The target is an NAD(P)H-binding protein from Actinomycetes.

Target sequence: MKIIVFGATGGVGGHVVRQALDAGHRVTAVVRDPSRFDQRHPSLSVLTVPDLSALPDLEACDAVLSGVGPRGRKDGPVASTAVRGILRAMAAADIRRLVAVSAAPVGPVPEDETFLNRRLLLPFIGAVLRDVYADLTAMEQAMRDSGVEWTAVRPPKLVDKPVTREYRSVVGGNPRGGYSISRADTAHAMLAALDDAATVRQAVGVAY

Starting minibinder: DPFDLDITDDMTDLQLLDAMRDAAEDLADEADGDLRRDLEALLYVVDYADDRQEVFEDFVVGWYNQ

Backbone model:
């Protein structure tokens, strides 16, 4: 496929670029600062865009994948602002497939959720990151309102570990007892969504 | 907030850390995997750390930094 990747300098986005290239896709990585992006590959093009509100016309492609999120928890509405710019550019280029990274706390608490997650973890992290999760909720709403073939991948705590391809996925929900997943396996889930029609216009909770 | 933790909208980061640490003290033995490791590290580091704000940020960063 031909794929455009936003947030390519981020942890998840960088893994998306690497794994997509390894799978034989052609990739355009969109970066703000190309000095922070060091991947090289014959099928990789780099597009420098300092401001996602002023995106150039996108090339025709099969899908857009976005790992754009805040660097700090108080950075304001980075995710929803970025996805609105991305969606505008997609409409102009007649691109219909979008896969973006959201977060597990945006999704429903599983009915059978563990005592520790329900009583300790989710209340704590929801309070600390209230504004981040409000922004990601707004990002998901913008994706729903756009009419594109969207998927929102919802990881819990992200860690830096190698790809395993061994994680749980729940379409329309979150895995019971989910606490962590690697950025590499989150990227794997985003790419796997491109081949799974059941994920179109769905959120997908992922966790170990 | 209807959760059992005594969390309010006006709590500082350090007050939130103390609430999480107190709950972790009660519950760490029932956790496993990455959660248990993080709870045990929280208990050790909060009790001995020179910079509790840094401990707080290290605990939460993976939940937002993609």
């Amino acid at each position: 496929m031909k794929i455009i990747v936003f947030g390519a300098t981020g942890g998840v986005g960088g893994h998306v670029v690497r794994q997509a290239l390894d799978a034989g896709h052609r990739v355009t990585a969109v970066v703000r600062d190309p000095s922070r992006f060091d991947q090289r590959h014959p099928s990789l093009s780099v597009l420098t865009v300092p401001d996602l509100s002023a995106l150039p016309d996108l090339e025709a492609c099969d899908a857009v994948l976005s790992g754009v999120g805040p660097r700090g928890r108080k950075d304001g509405p980075v995710a929803s602002t970025a996805v609105r710019g991305i969606l505008r550019a997609m409409a102009a280029a007649d691109i219909r497939r979008l896969v973006a990274v959201s977060a597990a706390p945006v999704g429903p608490v599983p009915e059978d959720e563990t005592f520790l997650n329900r009583r300790l973890l989710l209340p704590f992290i929801g309070a600390v990151l209230r504004d981040v999760y409000a922004d990601l909720t707004a990002m998901e709403q913008a994706m729903r309102d756009s009419g594109v073939e969207w998927t929102a991948v919802r990881p819990p705590k992200l860690v830096d570990k190698p790809v395993t391809r061994e994680y749980r996925s729940v379409v329309g929900g979150n895995p019971r007892g989910g606490y962590s997943i690697s950025r590499a396996d989150t990227a794997h889930a985003m790419l796997a969504a491109l081949d799974d029609a059941a994920t179109v216009r769905q959120a997908v909770g992922v966790a170990y | 907030d209807p959760f059992d933790l005594d969390i309010t909208d006006d709590m500082t980061d350090l007050q939130l850390l103390d609430a999480m640490r107190d709950a972790a003290e009660d519950l760490a033995d029932e956790a496993d995997g990455d959660l248990r490791r993080d709870l045990e590290a929280l208990l050790y580091v909060v009790d001995y750390a020179d910079d509790r704000q840094e401990v707080f940020e290290d605990f939460v960063v993976g939940w937002y930094n993609q």

All structures here are modeled, and each verdict on binding is a prediction from the modeled interface rather than a measurement.

## Trial 1: W63L

W63L, in the binder's third helix, is disfavored by the calculation. Trp63 lies among the target's Pro105, Leu121, Ile125, Pro156, Lys157 and Tyr179, and its backbone hydrogen-bonds to target Tyr133. The leucine variant cannot be placed reliably, perhaps because leucine fills too little of this pocket. The starting design remains the incumbent.

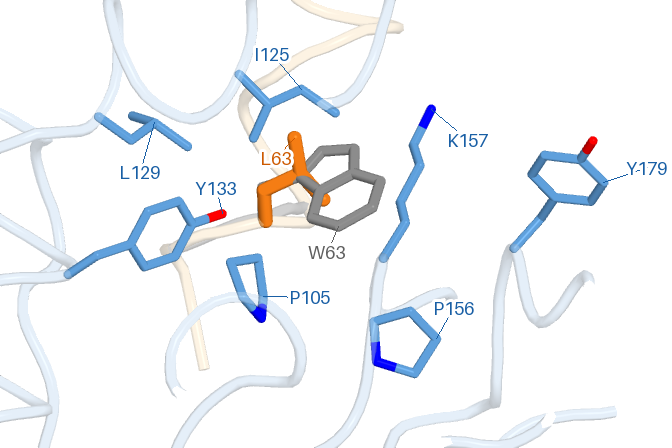
W63L, with the old side chain gray, the new one orange, and target residues including Pro105, Ile125 and Tyr179 blue. Here and below, any dashes link polar atoms that lie close in one sampled model; the description keeps to bonds found in a majority of the models.

## Trial 2: A24Y and F56P

Together, A24Y and F56P give lower predicted affinity. Ala24, in the first helix, only grazes target Leu120, whereas Phe56, in the third, rests against target Arg73, Phe124 and Val128. Proline removes that ring and could distort the helix, but the variant's placement is uncertain and neither substitution is isolated.

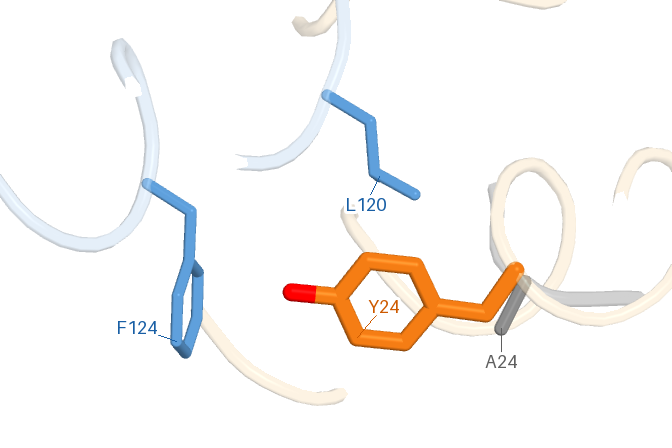
A24Y near target Leu120 and Phe124, with the variant superposed on the earlier pose.

## Trial 3: W63V

W63V is inferior by the score. A small branched side chain replaces the indole that reaches target Pro105, Ile125 and Tyr179. No trustworthy pose emerges, so an underfilled pocket is only an inference.

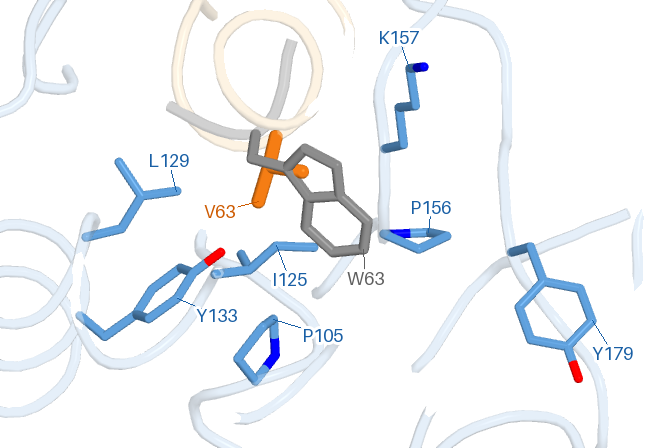
W63V among target Pro105, Ile125, Tyr133 and Tyr179.

## Trial 4: W63I

With W63I, predicted affinity is far lower. Again the model cannot settle the binder on the target. Hydrophobicity alone seems no replacement for tryptophan's broad, flat surface, though there are no dependable contacts to explain why isoleucine does especially badly.

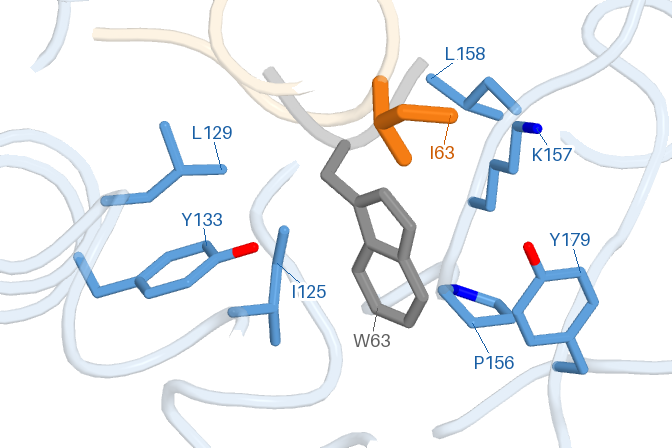
W63I overlaid on the earlier pose, near target Ile125, Tyr133, Pro156 and Tyr179.

## Trial 5: A23W

A23W, in the first helix, leaves the score about level. Alanine already touches target Leu120, and tryptophan finds only the same partner. The extra bulk appears tolerated but of little use, and the incumbent keeps Ala23.

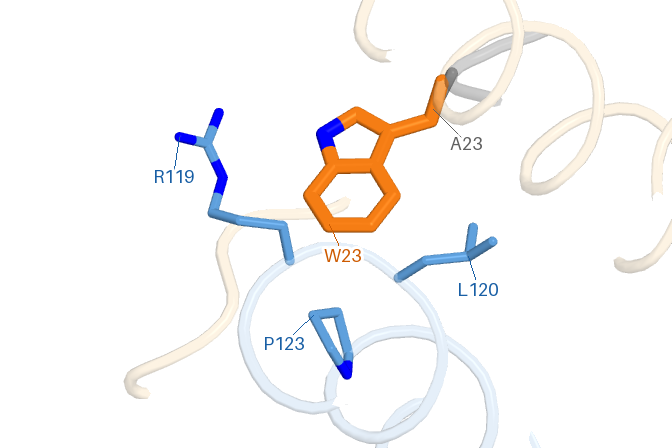
A23W beside target Arg119, Leu120 and Pro123, with the old binder superposed on the new pose.

## Trial 6: F56Y

The calculation is essentially indifferent to F56Y. The ring trades its packing against target Arg73, Phe124 and Val128 for a hydrogen bond to Arg73. Binder Glu57 loses its salt bridge to that arginine, while binder Leu16 reaches target Val128. The gains and losses plausibly cancel, and Phe56 stays.

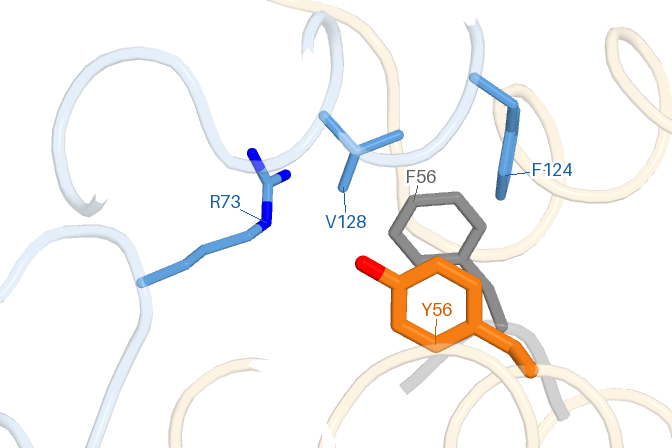
F56Y with target Arg73, Phe124 and Val128.

## Trial 7: F59L

F59L, in the third helix, is favored by the calculation and gives a new incumbent. Phe59 lies against target Phe124, whereas leucine only brushes it and the target's Ile125 and Lys157. Binder Val60, however, now meets Phe124 too. The smaller side chain may let the helix sit more comfortably on this hydrophobic surface.

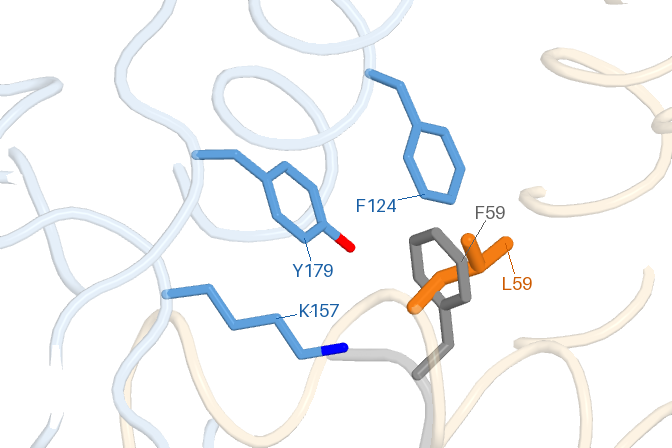
F59L near target Phe124, Lys157 and Tyr179.

## Trial 8: W63V

On the Leu59 background, W63V lowers predicted affinity and is dropped. Valine touches target Tyr133 and Lys157 but misses the rest of the tryptophan pocket. Target Arg73 also loses binder Phe56 and Glu57, and binder Asp1 loses a salt bridge to target Arg119. This suggests that Trp63 helps position the whole binder.

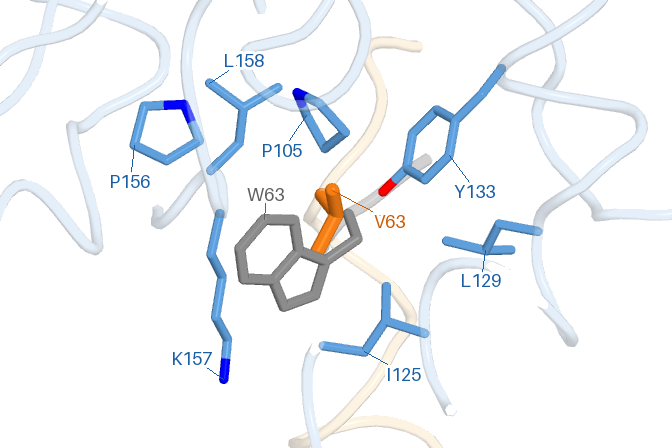
W63V with target Pro105, Ile125, Tyr133 and Lys157.

## Trial 9: M20L

M20L, in the first helix, is superior by the score and is carried forward. Both side chains contact target Leu120 and Phe124. Binder Leu16 gains target Phe124 and binder Trp63 gains target Leu122, although binder Phe56 sheds some packing and Glu57 its salt bridge. Leucine, being less flexible than methionine, may cover the same patch at a smaller cost in ordering.

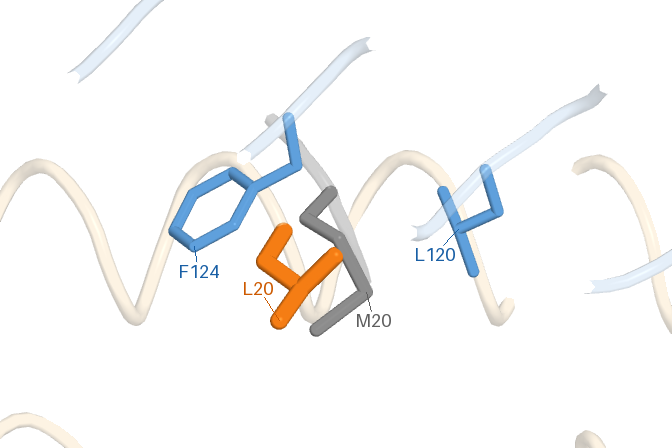
M20L against target Leu120 and Phe124.

## Trial 10: L20F

Predicted affinity is higher with L20F, so this variant becomes the incumbent. The direct target partners are still Leu120 and Phe124. Around them, binder Phe3, Ala24 and Leu27 pick up target Phe124, Leu120 and Phe115 respectively, while binder Leu5 leaves Phe124. The benefit may come from this rearrangement as much as from the ring.

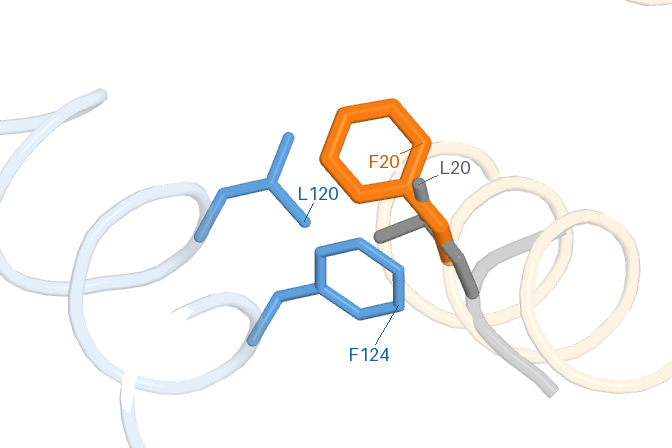
L20F against target Leu120 and Phe124.

## Trial 11: L5F and Q66I

The calculation favors L5F with Q66I, and both enter the incumbent. In the N-terminal loop, Leu5 has no consistent partner, but Phe5 lies on target Pro123 and Phe124. Binder Phe3 gives up its packing, and its backbone and that of Asp1 now hydrogen-bond to target Arg119.

At the C-terminus, Ile66 keeps the backbone hydrogen bonds to target Gly11, Val12 and Arg183 and the contacts with target Val101 and Leu158. It loses glutamine's hydrogen bond to the target's Ser102 backbone but adds packing against Val12. Both substitutions bring nonpolar surface to nonpolar partners, and their shares of the gain cannot be separated.

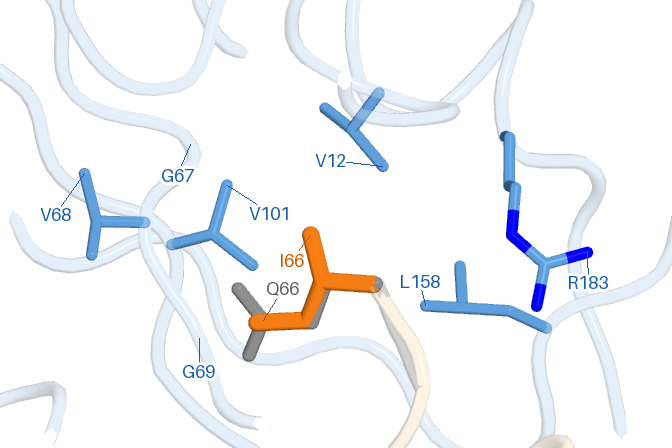
Q66I among target Val12, Val101, Leu158 and Arg183.

## Trial 12: A23L and G62Y

A23L with G62Y is strongly disfavored by the calculation. Leu23 firms up a marginal contact with target Leu120. Tyr62, in the third helix, keeps glycine's backbone hydrogen bond to target Leu158 and leans on target Lys157. Despite added packing, the binder's first three residues lose their hold on target Arg119 and Pro123. Crowding may shift the binder, but either substitution could be responsible.

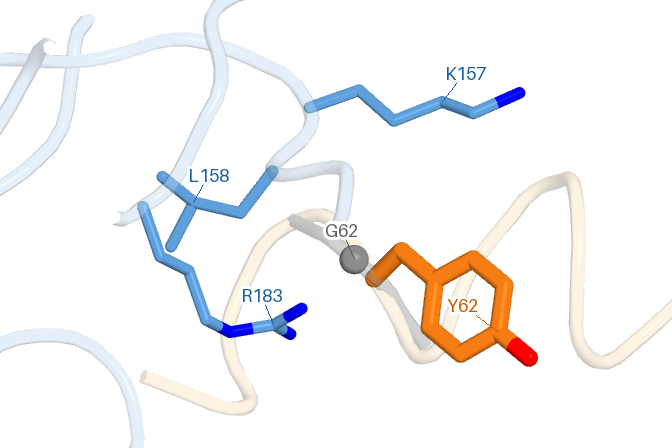
G62Y beside target Lys157, Leu158 and Arg183.

## Trial 13: F5L and I66T

F5L plus I66T is inferior to the incumbent by the score. Leu5 retains target Phe124 but not Pro123, and the N-terminal hydrogen bonds to target Arg119 disappear. Thr66 keeps isoleucine's packing partners and hydrogen-bonds to the target's Gly67 backbone, but loses the bond to target Arg183. Reduced nonpolar surface at either end could account for the decline.

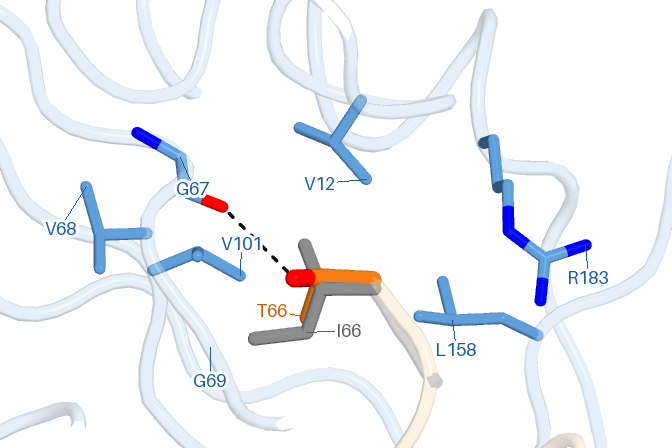
I66T among target Val12, Gly67, Val101 and Arg183.

## Trial 14: A23I

A23I gives lower predicted affinity. Isoleucine engages target Leu120 more fully than alanine does, yet the N-terminal hydrogen bonds to target Arg119 are lost, as in the variant carrying Leu23. Tryptophan is tolerated here on the starting background, so size alone is an incomplete explanation. The cost may lie in β-branching within a helix, or in disturbing the rearranged N-terminus.

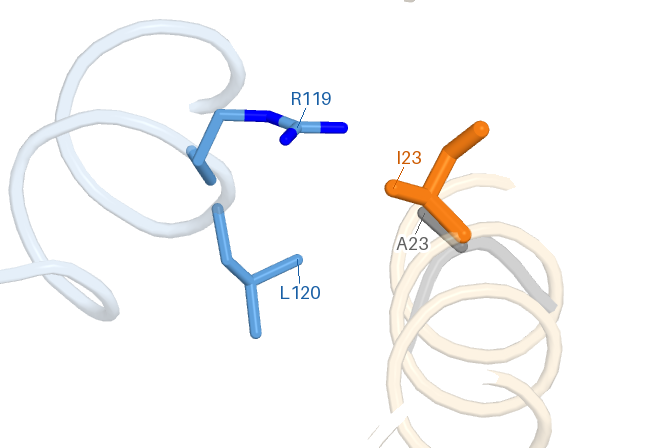
A23I next to target Arg119 and Leu120.

## Trial 15: F20L

F20L makes no appreciable difference to the score, and the incumbent keeps Phe20. Either residue covers target Leu120 and Phe124. Binder Phe5 now also reaches Leu120, while binder Leu59 slips off Phe124. Phenylalanine's advantage in trial 10 thus seems to depend on context, with Phe5 perhaps compensating here.

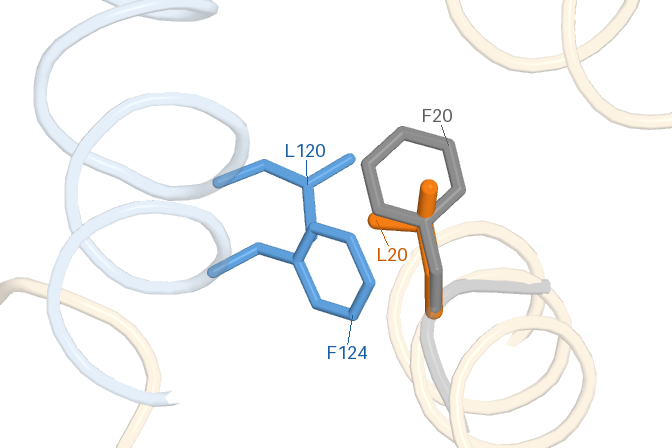
F20L with target Leu120 and Phe124.

## Trial 16: L59I

Predicted affinity is virtually unchanged by L59I. Both isomers rest on target Phe124 and no other contact changes, so the position of the branch appears to matter little here. Leu59 is retained.

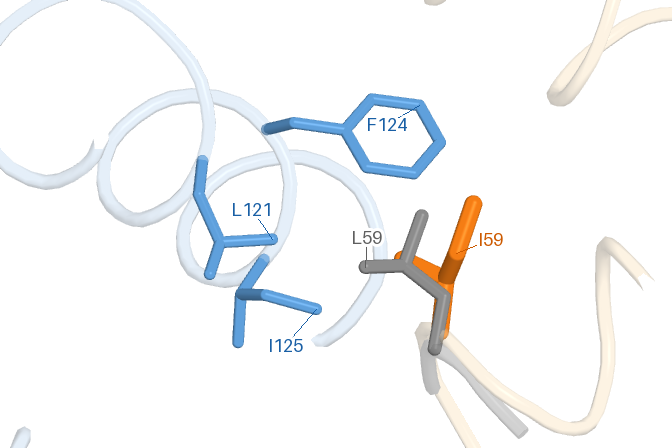
L59I near target Leu121, Phe124 and Ile125.

## Trial 17: M11Y and L27Q

The calculation disfavors M11Y with L27Q. Loop residue Met11 skims target Arg73 and Lys74, and Tyr11 hydrogen-bonds to that lysine through its backbone. In the first helix, Gln27 keeps target Leu120 but exchanges packing on target Arg119 for a hydrogen bond to its backbone. The binder's N-terminal bonds to Arg119 vanish, and binder Phe5 leaves target Pro123. Glutamine may compete with the N-terminus, although neither substitution is tested alone.

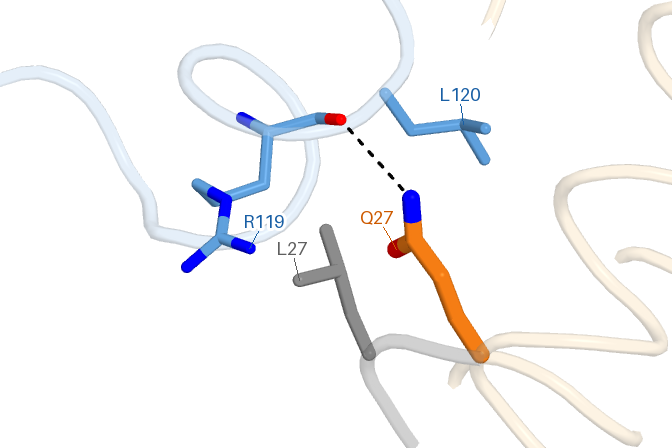
L27Q beside target Arg119 and Leu120.

## The final incumbent

The best design of the series comes from trial 11. It carries L5F, M20F, F59L and Q66I, its modeled interface is confident, and its predicted affinity is far higher than the starting design's.

Final sequence: DPFDFDITDDMTDLQLLDAFRDAAEDLADEADGDLRRDLEALLYVVDYADDRQEVFEDLVVGWYNI

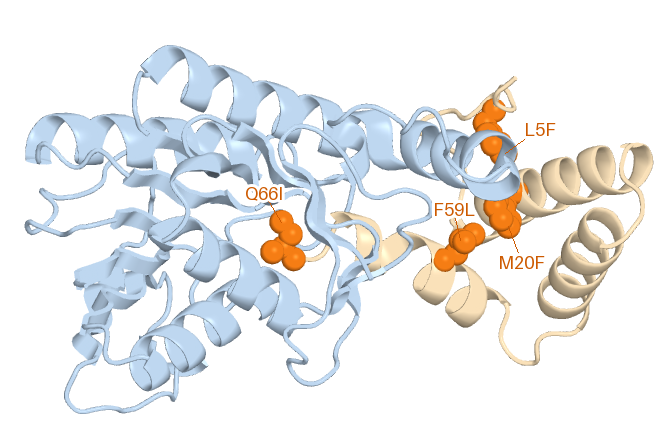
The final complex, with the target pale blue, the binder pale orange, and side chains that differ from the start as orange spheres.

## What the target wants

The predictions favor tryptophan at binder position 63, filling the target pocket around Pro105, Ile125, Pro156 and Tyr179. Nearby, they favor a C-terminus whose backbone bonds to target Gly11, Val12 and Arg183, with Ile66 preferred when paired with Phe5.

Across the target's helical patch at Leu120, Pro123 and Phe124, they favor hydrophobic binder residues: phenylalanine at 5, phenylalanine or leucine at 20, and leucine or isoleucine at 59. The binder's Asp9 and Asp13 form salt bridges with target Arg130 and Arg73, though no trial tests them.

The calculations argue against leucine, valine or isoleucine at 63 and isoleucine at 23. Evidence against Pro56, Tyr62, Thr66 and Gln27 comes only from paired substitutions. Several disfavored variants add a local contact while losing the N-terminal backbone bonds to target Arg119, so the predictions appear to favor leaving that arrangement intact.